Nanobody swaps against an IraD/Gp25-like protein

A tyrosine on a helix, with two small alanines nearby, was the landmark of this site on the target, an IraD/Gp25-like domain-containing protein. Beside the helix ran a strand whose backbone was open to hydrogen bonding. All structures here were modeled, and their effects on binding were estimated without any experiment.

Target: MIGMDRRTGQPLSGLAHLKQSIEDILSTPLGSRRMRPEYGSRLRRMVDLPLTEGWKSAVQAEVAYALGRWEPRIRLQSVKVVAVLGGSVTLLLRGIYQNNDVQLEVQP

Starting nanobody: EVQLVESGGGLVQAGGSLGLSCSASGLTSGIIIMGWYRQAPGKQREFVARIESKGDTDYADTVKGRFTISRDNAKNTVYLQMNSLKPEDTAVYYCSSLDKGGGVYWGQGTLVTVSS

Folding the sequences together gives this model.
Amino acid sequence: MIGMDRRTGQPLSGLAHLKQSIEDILSTPLGSRRMRPEYGSRLRRMVDLPLTEGWKSAVQAEVAYALGRWEPRIRLQSVKVVAVLGGSVTLLLRGIYQNNDVQLEVQP
Amino acid sequence: EVQLVESGGGLVQAGGSLGLSCSASGLTSGIIIMGWYRQAPGKQREFVARIESKGDTDYADTVKGRFTISRDNAKNTVYLQMNSLKPEDTAVYYCSSLDKGGGVYWGQGTLVTVSS
Repeated sequence: MIGMDRRTGQPLSGLAHLKQSIEDILSTPLGSRRMRPEYGSRLRRMVDLPLTEGWKSAVQAEVAYALGRWEPRIRLQSVKVVAVLGGSVTLLLRGIYQNNDVQLEVQP
Repeated sequence: EVQLVESGGGLVQAGGSLGLSCSASGLTSGIIIMGWYRQAPGKQREFVARIESKGDTDYADTVKGRFTISRDNAKNTVYLQMNSLKPEDTAVYYCSSLDKGGGVYWGQGTLVTVSS
């Protein structure tokens, strides 16, 4: 369920922008932004690696770190890899956005 | 489930130093990263520093060379030594942890005020 503003009862403003920002951060290779080379994540490289015992944990850690650094509008509470198919991952993110619980599914 | 408690916040004059600590309790065996964030009045929360269980560290550019993060794995405690403090460092400082299962935990915050 998409989050609702508890005060007004309307869909949270900017959720589409939040999701777009999250996908941009996670899909941007480190060093690829000339003016901000630290922006992004290592996620694209990691999804090509073998699915070893520690792989899922490492992916979740990289996602949490990158979003913690670059997307302050969400207070992240959980990152779960919920599907891996064809060199891509599906992530379920849970956190607080504009004082409301939100859950976002992203496939960066 | 992990509970995080920060301590060490207070009032300090510009140019001074202050050490923060954060203790983790509960199901701490899965913690792989601990770190610090801060939020100044009227601003968004920002990354300050993180440390992985193996000791690798990373810092925001605004604090490099002035702040040092360290950890005591036996005590599940992370420290932030803040030197050469500036009024711009005034903020509530939050401890955060990430566990192997993807859980992200946050402390209640400790206030640091740097007076000019």

Residues are numbered sequentially along each chain, not by an antibody scheme. The tyrosine was the target's Tyr65, and the strand ran from Arg75 to Lys80. Every swap was in the binder and was made on the template, the best design up to that point.

Trial 1. D58S/V104P changed two loops. In CDR2, Asp58 had hydrogen-bonded to the target's Tyr65 and formed a salt bridge with Arg69. In CDR3, Val104 had rested against the target's Leu76 and Gln77, pairing backbones with the latter. The result was a large predicted loss, with no reliable binding pose. Proline lacks a backbone NH, so it may have disrupted the strand pairing.

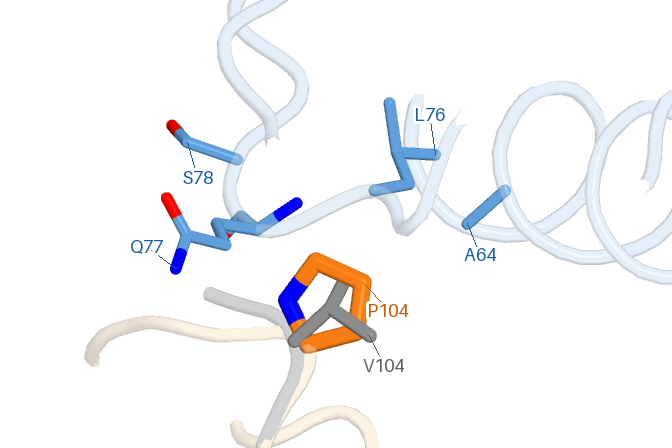
V104P overlaid on the template's pose near the target's Leu76 and Gln77, with the old side chain gray, the new one orange and target residues blue. These views use one predicted model apiece and draw its polar contacts as dashes; a bond that most other predictions lack is treated as absent in the text.

Trial 2. In R50L/L98I/G102A, CDR2's Arg50 had lain against the target's Tyr65, near the like-charged Arg42. In CDR3, Leu98 had covered the target's Ala61 and Ala64, while Gly102 paired backbones with Val79. Computed binding went down sharply. The variant could not be placed with confidence, leaving the cause unclear.

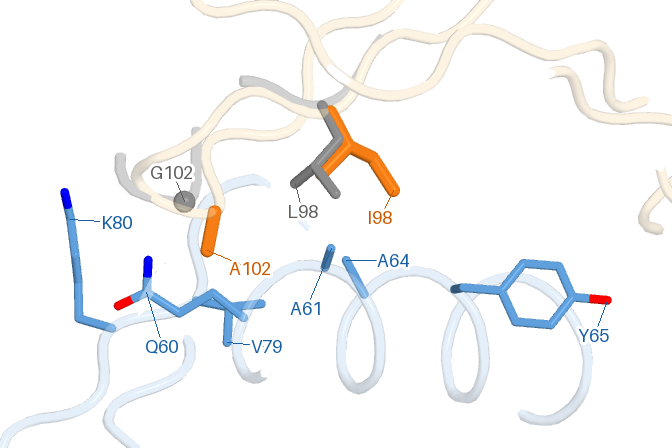
G102A and L98I overlaid on the template's pose near the target's Ala61, Ala64 and Val79.

Trial 3. L98V/G102S revisited the leucine over the target's alanines and the glycine paired with its Val79. This was a poorer predicted binder. Both contacts survived, and Ser102 also reached the target's Ser78 and Lys80, but the binder's Gly101 lost its backbone bond to Lys80. The serine may have shifted the loop.

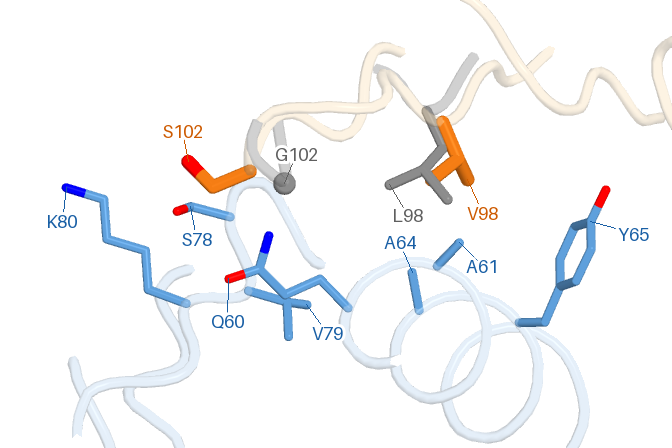
G102S and L98V beside the target's Ala61, Ala64, Ser78, Val79 and Lys80.

Trial 4. I33M/G101E replaced a CDR1 isoleucine that grazed the target's Ala61 and the glycine bonded to its Lys80. The pair was predicted to stabilize the complex and became the template. Met33 reached the target's Tyr65, and Glu101 kept the backbone bond. Flexible methionine plausibly suited the aromatic ring, and a negative charge near lysine might have helped, though no salt bridge appeared.

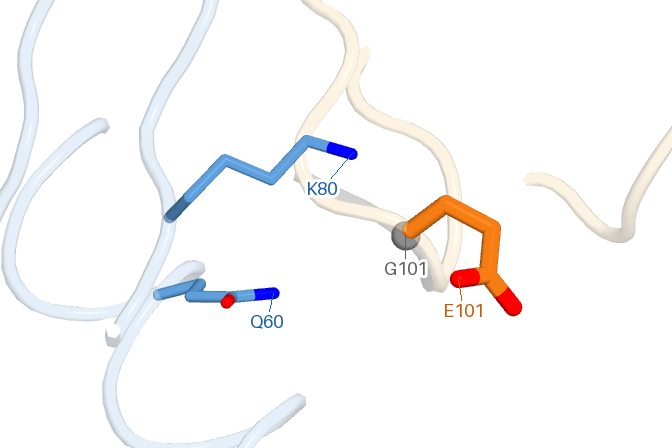
G101E beside the target's Gln60 and Lys80.

Trial 5. M33N/V104P altered the methionine on the target's Tyr65 and the valine paired with its Gln77. Computed binding fell steeply. Asn33 no longer reached the tyrosine. Pro104 still made packing contacts, but the binder's backbone bonds to the target's Gln77, Val79 and Lys80 all vanished, consistent with proline unzipping the strand pairing.

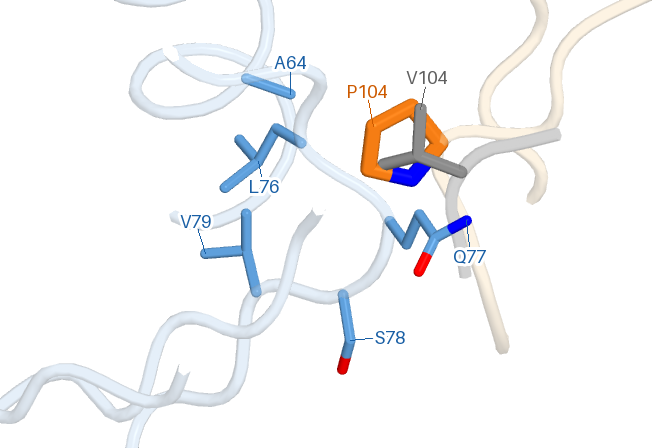
V104P beside the target's Ala64, Leu76, Gln77 and Val79.

Trial 6. D58A/L98N removed the aspartate bonded to the target's Tyr65 and Arg69, and the leucine over its alanines. The variant was a better predicted binder and took over as template. Ala58 only brushed its former partners, Asn98 kept contact with the target's Ala61, and the binder's Ile32 settled against that alanine too. The contacts did not readily explain the gain, but the salt bridge appeared dispensable.

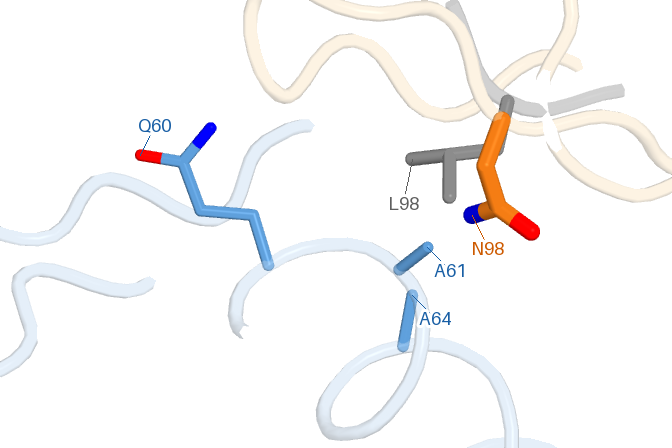
L98N beside the target's Gln60, Ala61 and Ala64.

Trial 7. I32L/R50T/G102D touched all three CDRs. Ile32 had contacted the target's Ser57 and Ala61, Arg50 its Tyr65, and Gly102 its Val79. A predicted loss followed. Those contacts persisted, the like-charge pairing with the target's Arg42 disappeared, and Asp102 bonded to its Ser78. However, the binder's Glu101 traded its bond to Lys80 for one to Gln60, again suggesting a displaced loop.

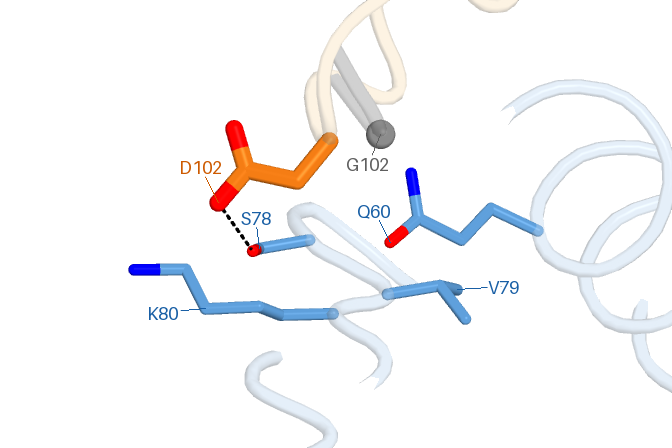
G102D beside the target's Gln60, Ser78, Val79 and Lys80.

Trial 8. N98L/G103N/V104I stayed within CDR3, where Asn98 had touched the target's Ala61, Gly103 had skimmed Gln77, and Val104 had engaged Leu76 and Gln77. Computed binding went up, and all three swaps were carried forward. Leu98 and Ile104 kept those partners, while Asn103 made only glancing contacts. Elsewhere the binder's Met33 reached Ala64, its Ala58 met Tyr65, and its Arg45 bonded to the backbone of Pro72. The added nonpolar bulk may have seated the whole binder more snugly.

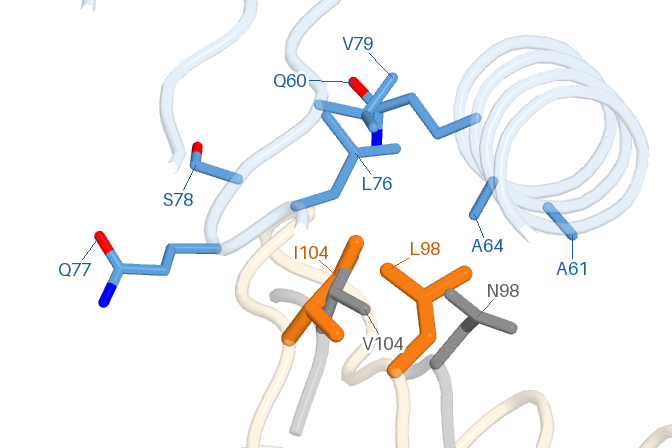
V104I and N98L beside the target's Ala61, Ala64, Leu76 and Gln77.

Trial 9. E101D/G102Y/N103W rewrote the stretch that bonded to the target's Lys80 and Val79 and lightly touched its Gln77 and Ser78. It was predicted to destabilize the complex severely, and no trustworthy pose emerged. Two adjacent aromatic rings may have been too much for a loop lying so close to the strand.

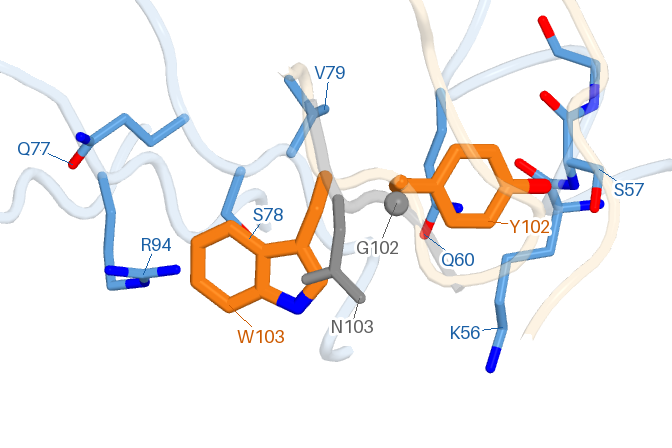
G102Y and N103W overlaid on the template's pose near the target's Gln60, Gln77, Ser78 and Val79.

Trial 10. I32F/R50L exchanged the isoleucine on the target's Ser57 and the arginine on its Tyr65. Computed binding went down. Phe32 added contact with the target's Ala61 and Leu50 stayed on the tyrosine, but the binder lost Met33's contact with Ala64 and Arg45's bond to Pro72. Removing the apparent charge repulsion was not enough, perhaps because the binder sat differently.

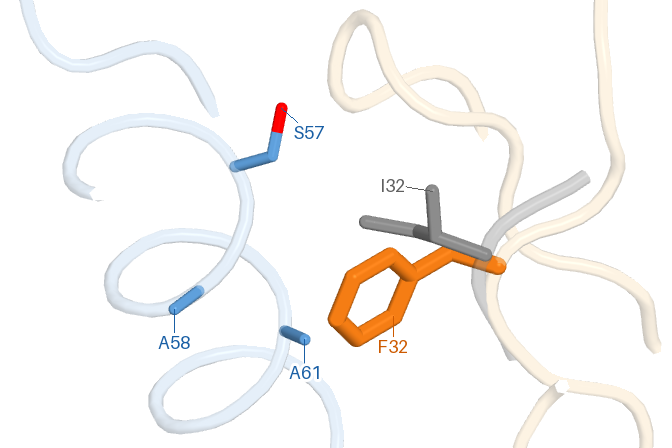
I32F beside the target's Ser57, Ala58 and Ala61.

Trial 11. N103L/I104R replaced an asparagine that skimmed the target's strand and the isoleucine against its Leu76 and Gln77. This was a much poorer predicted binder, without a credible pose. A long, charged arginine probably fitted badly where a compact nonpolar group had sat.

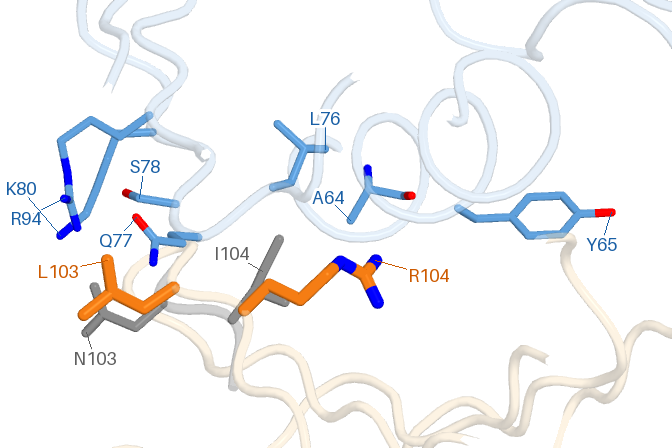
I104R and N103L overlaid on the template's pose near the target's Ala64, Leu76, Gln77 and Ser78.

Trial 12. Y59G/N103G stripped two side chains with marginal contacts, CDR2's Tyr59 by the target's Arg69 and Asn103 by its strand. Computed binding was essentially unchanged, and the template stayed. The binder's Ile104 picked up Ser78, while its Arg45 let go of Pro72. Neither deleted side chain seemed to contribute much.

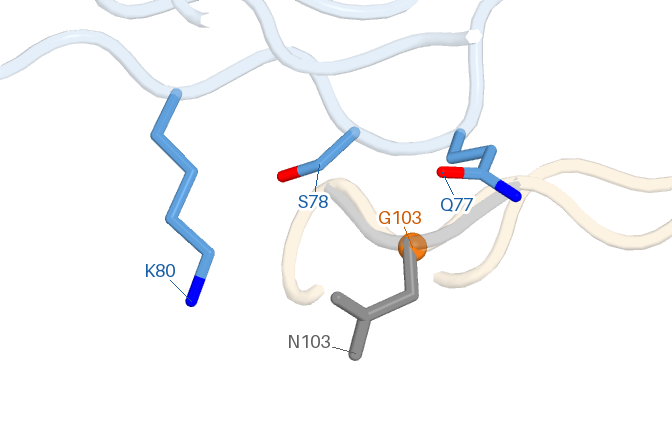
N103G beside the target's Gln77, Ser78 and Lys80.

Trial 13. M33I/R50K/G102V changed the methionine on the target's Ala64 and Tyr65, the arginine on that same tyrosine, and the glycine opposite its Val79. The predicted loss was large, and the pose was uncertain. Shorter reach toward the tyrosine or crowding by the branched valine could have been responsible.

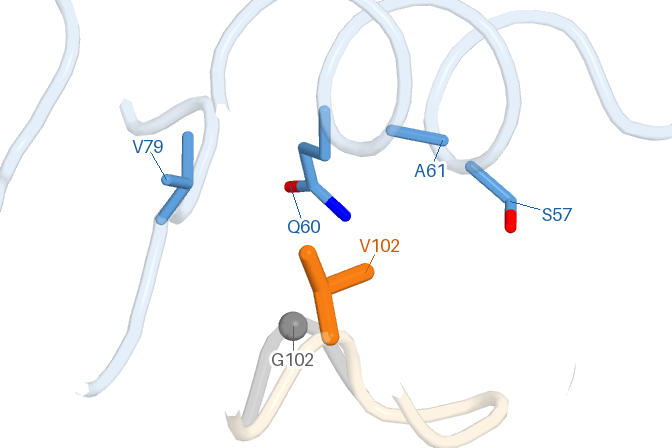
G102V beside the target's Ser57, Gln60, Ala61 and Val79.

Trial 14. G102N/N103I altered the glycine paired with the target's Val79 and its lightly engaged neighbor. Computed binding dropped a long way. Asn102 kept the pairing and bonded to the target's Gln60, while Ile103 hardly made contact. The binder's Ile32, Met33 and Arg45 each lost a contact, so accommodating the new side chains may have tilted it.

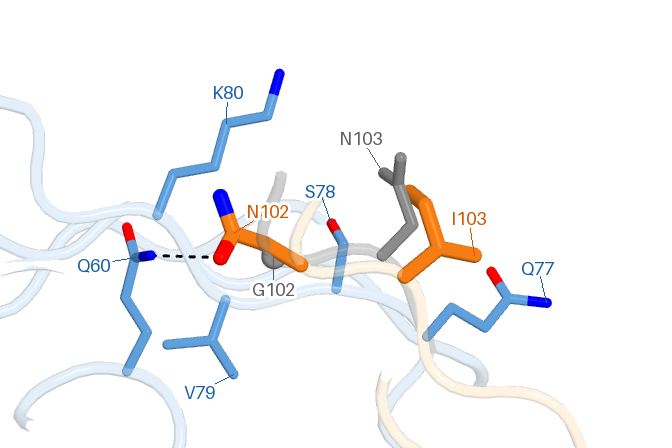
G102N and N103I beside the target's Gln60, Gln77, Ser78 and Val79.

Trial 15. R50N/L98Y replaced the arginine on the target's Tyr65 and the leucine on its Ala61. The swaps were predicted to destabilize the complex. Asn50 stayed on the tyrosine, and Tyr98 met the target's Ala64 instead of Ala61. The binder's Met33, Arg45 and Ala58 lost the contacts gained in trial 8, possibly because the ring propped the surfaces apart.

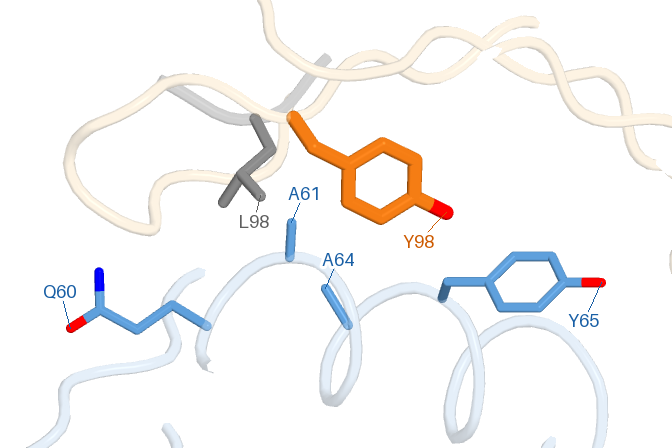
L98Y beside the target's Gln60, Ala61, Ala64 and Tyr65.

Trial 16. L98F/I104W enlarged the leucine on the target's Ala61 and the isoleucine on its Leu76 and Gln77. The outcome was a predicted loss. Both rings touched more of the target, Phe98 adding Gln60, Ala64 and Val79, and Trp104 adding Ala64 and Gly68. Yet the binder's Arg45 lost its bond to Pro72, hinting that the space was overfilled.

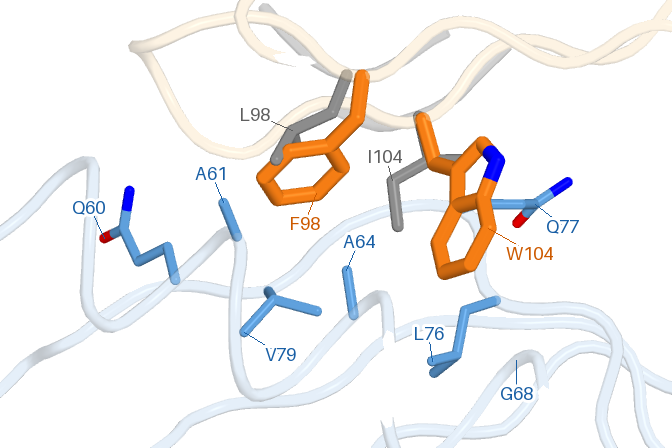
I104W and L98F beside the target's Ala61, Ala64, Gly68, Leu76 and Val79.

Trial 17. G102S/I104V changed the two residues that paired backbones with the target's Val79 and Gln77. The variant was a far poorer predicted binder. Val104 kept the same partners and Ser102 made several new hydrogen bonds, but the binder's Glu101 released Lys80 and its Arg45 released Pro72. Since valine had served in earlier templates, serine was the likelier cause, echoing trial 3.

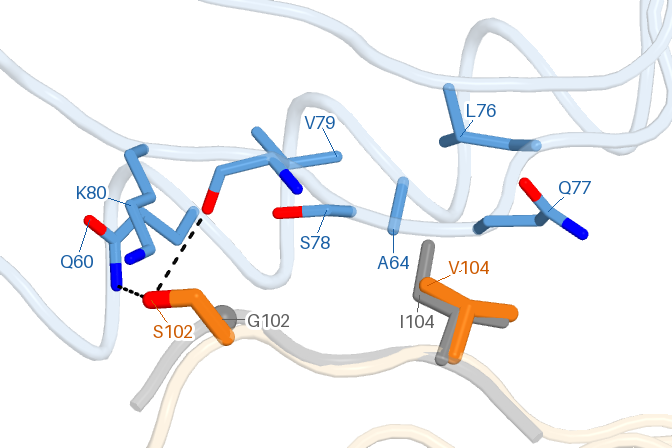
G102S and I104V beside the target's Gln60, Leu76, Gln77, Ser78, Val79 and Lys80.

The best design came from trial 8 and carried I33M/D58A/G101E/G103N/V104I, with Leu98 restored. It was a far better predicted binder than the start, with a confidently modeled interface.

Final nanobody: EVQLVESGGGLVQAGGSLGLSCSASGLTSGIIMMGWYRQAPGKQREFVARIESKGDTAYADTVKGRFTISRDNAKNTVYLQMNSLKPEDTAVYYCSSLDKEGNIYWGQGTLVTVSS

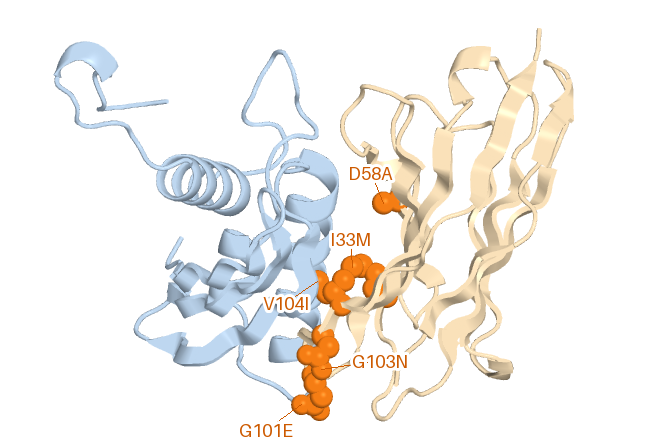
The final complex, with the target pale blue, the binder pale orange and side chains differing from the start as orange spheres.

So what did this target want? Along its strand, the predictions favored backbone bonds from binder positions 101, 102 and 104 to Lys80, Val79 and Gln77. Glutamate suited 101, glycine 102, and a compact branched side chain such as isoleucine 104, while 103 could be asparagine or glycine. Every variant that replaced Gly102 fared worse, although always with other swaps present.

On the helix, the predictions favored the binder's Met33, Arg50 and small Ala58 around Tyr65, with Ile32 on Ser57 and Leu98 on Ala61. No variant replacing Arg50 improved, despite the nearby positive charge. The framework's Tyr37, Gln44, Arg45, Phe47 and Trp106, never varied, completed the interface. The models argued against proline or arginine at 104, aromatic bulk at 98 and 102 to 104, and new local contacts bought at the expense of the overall fit.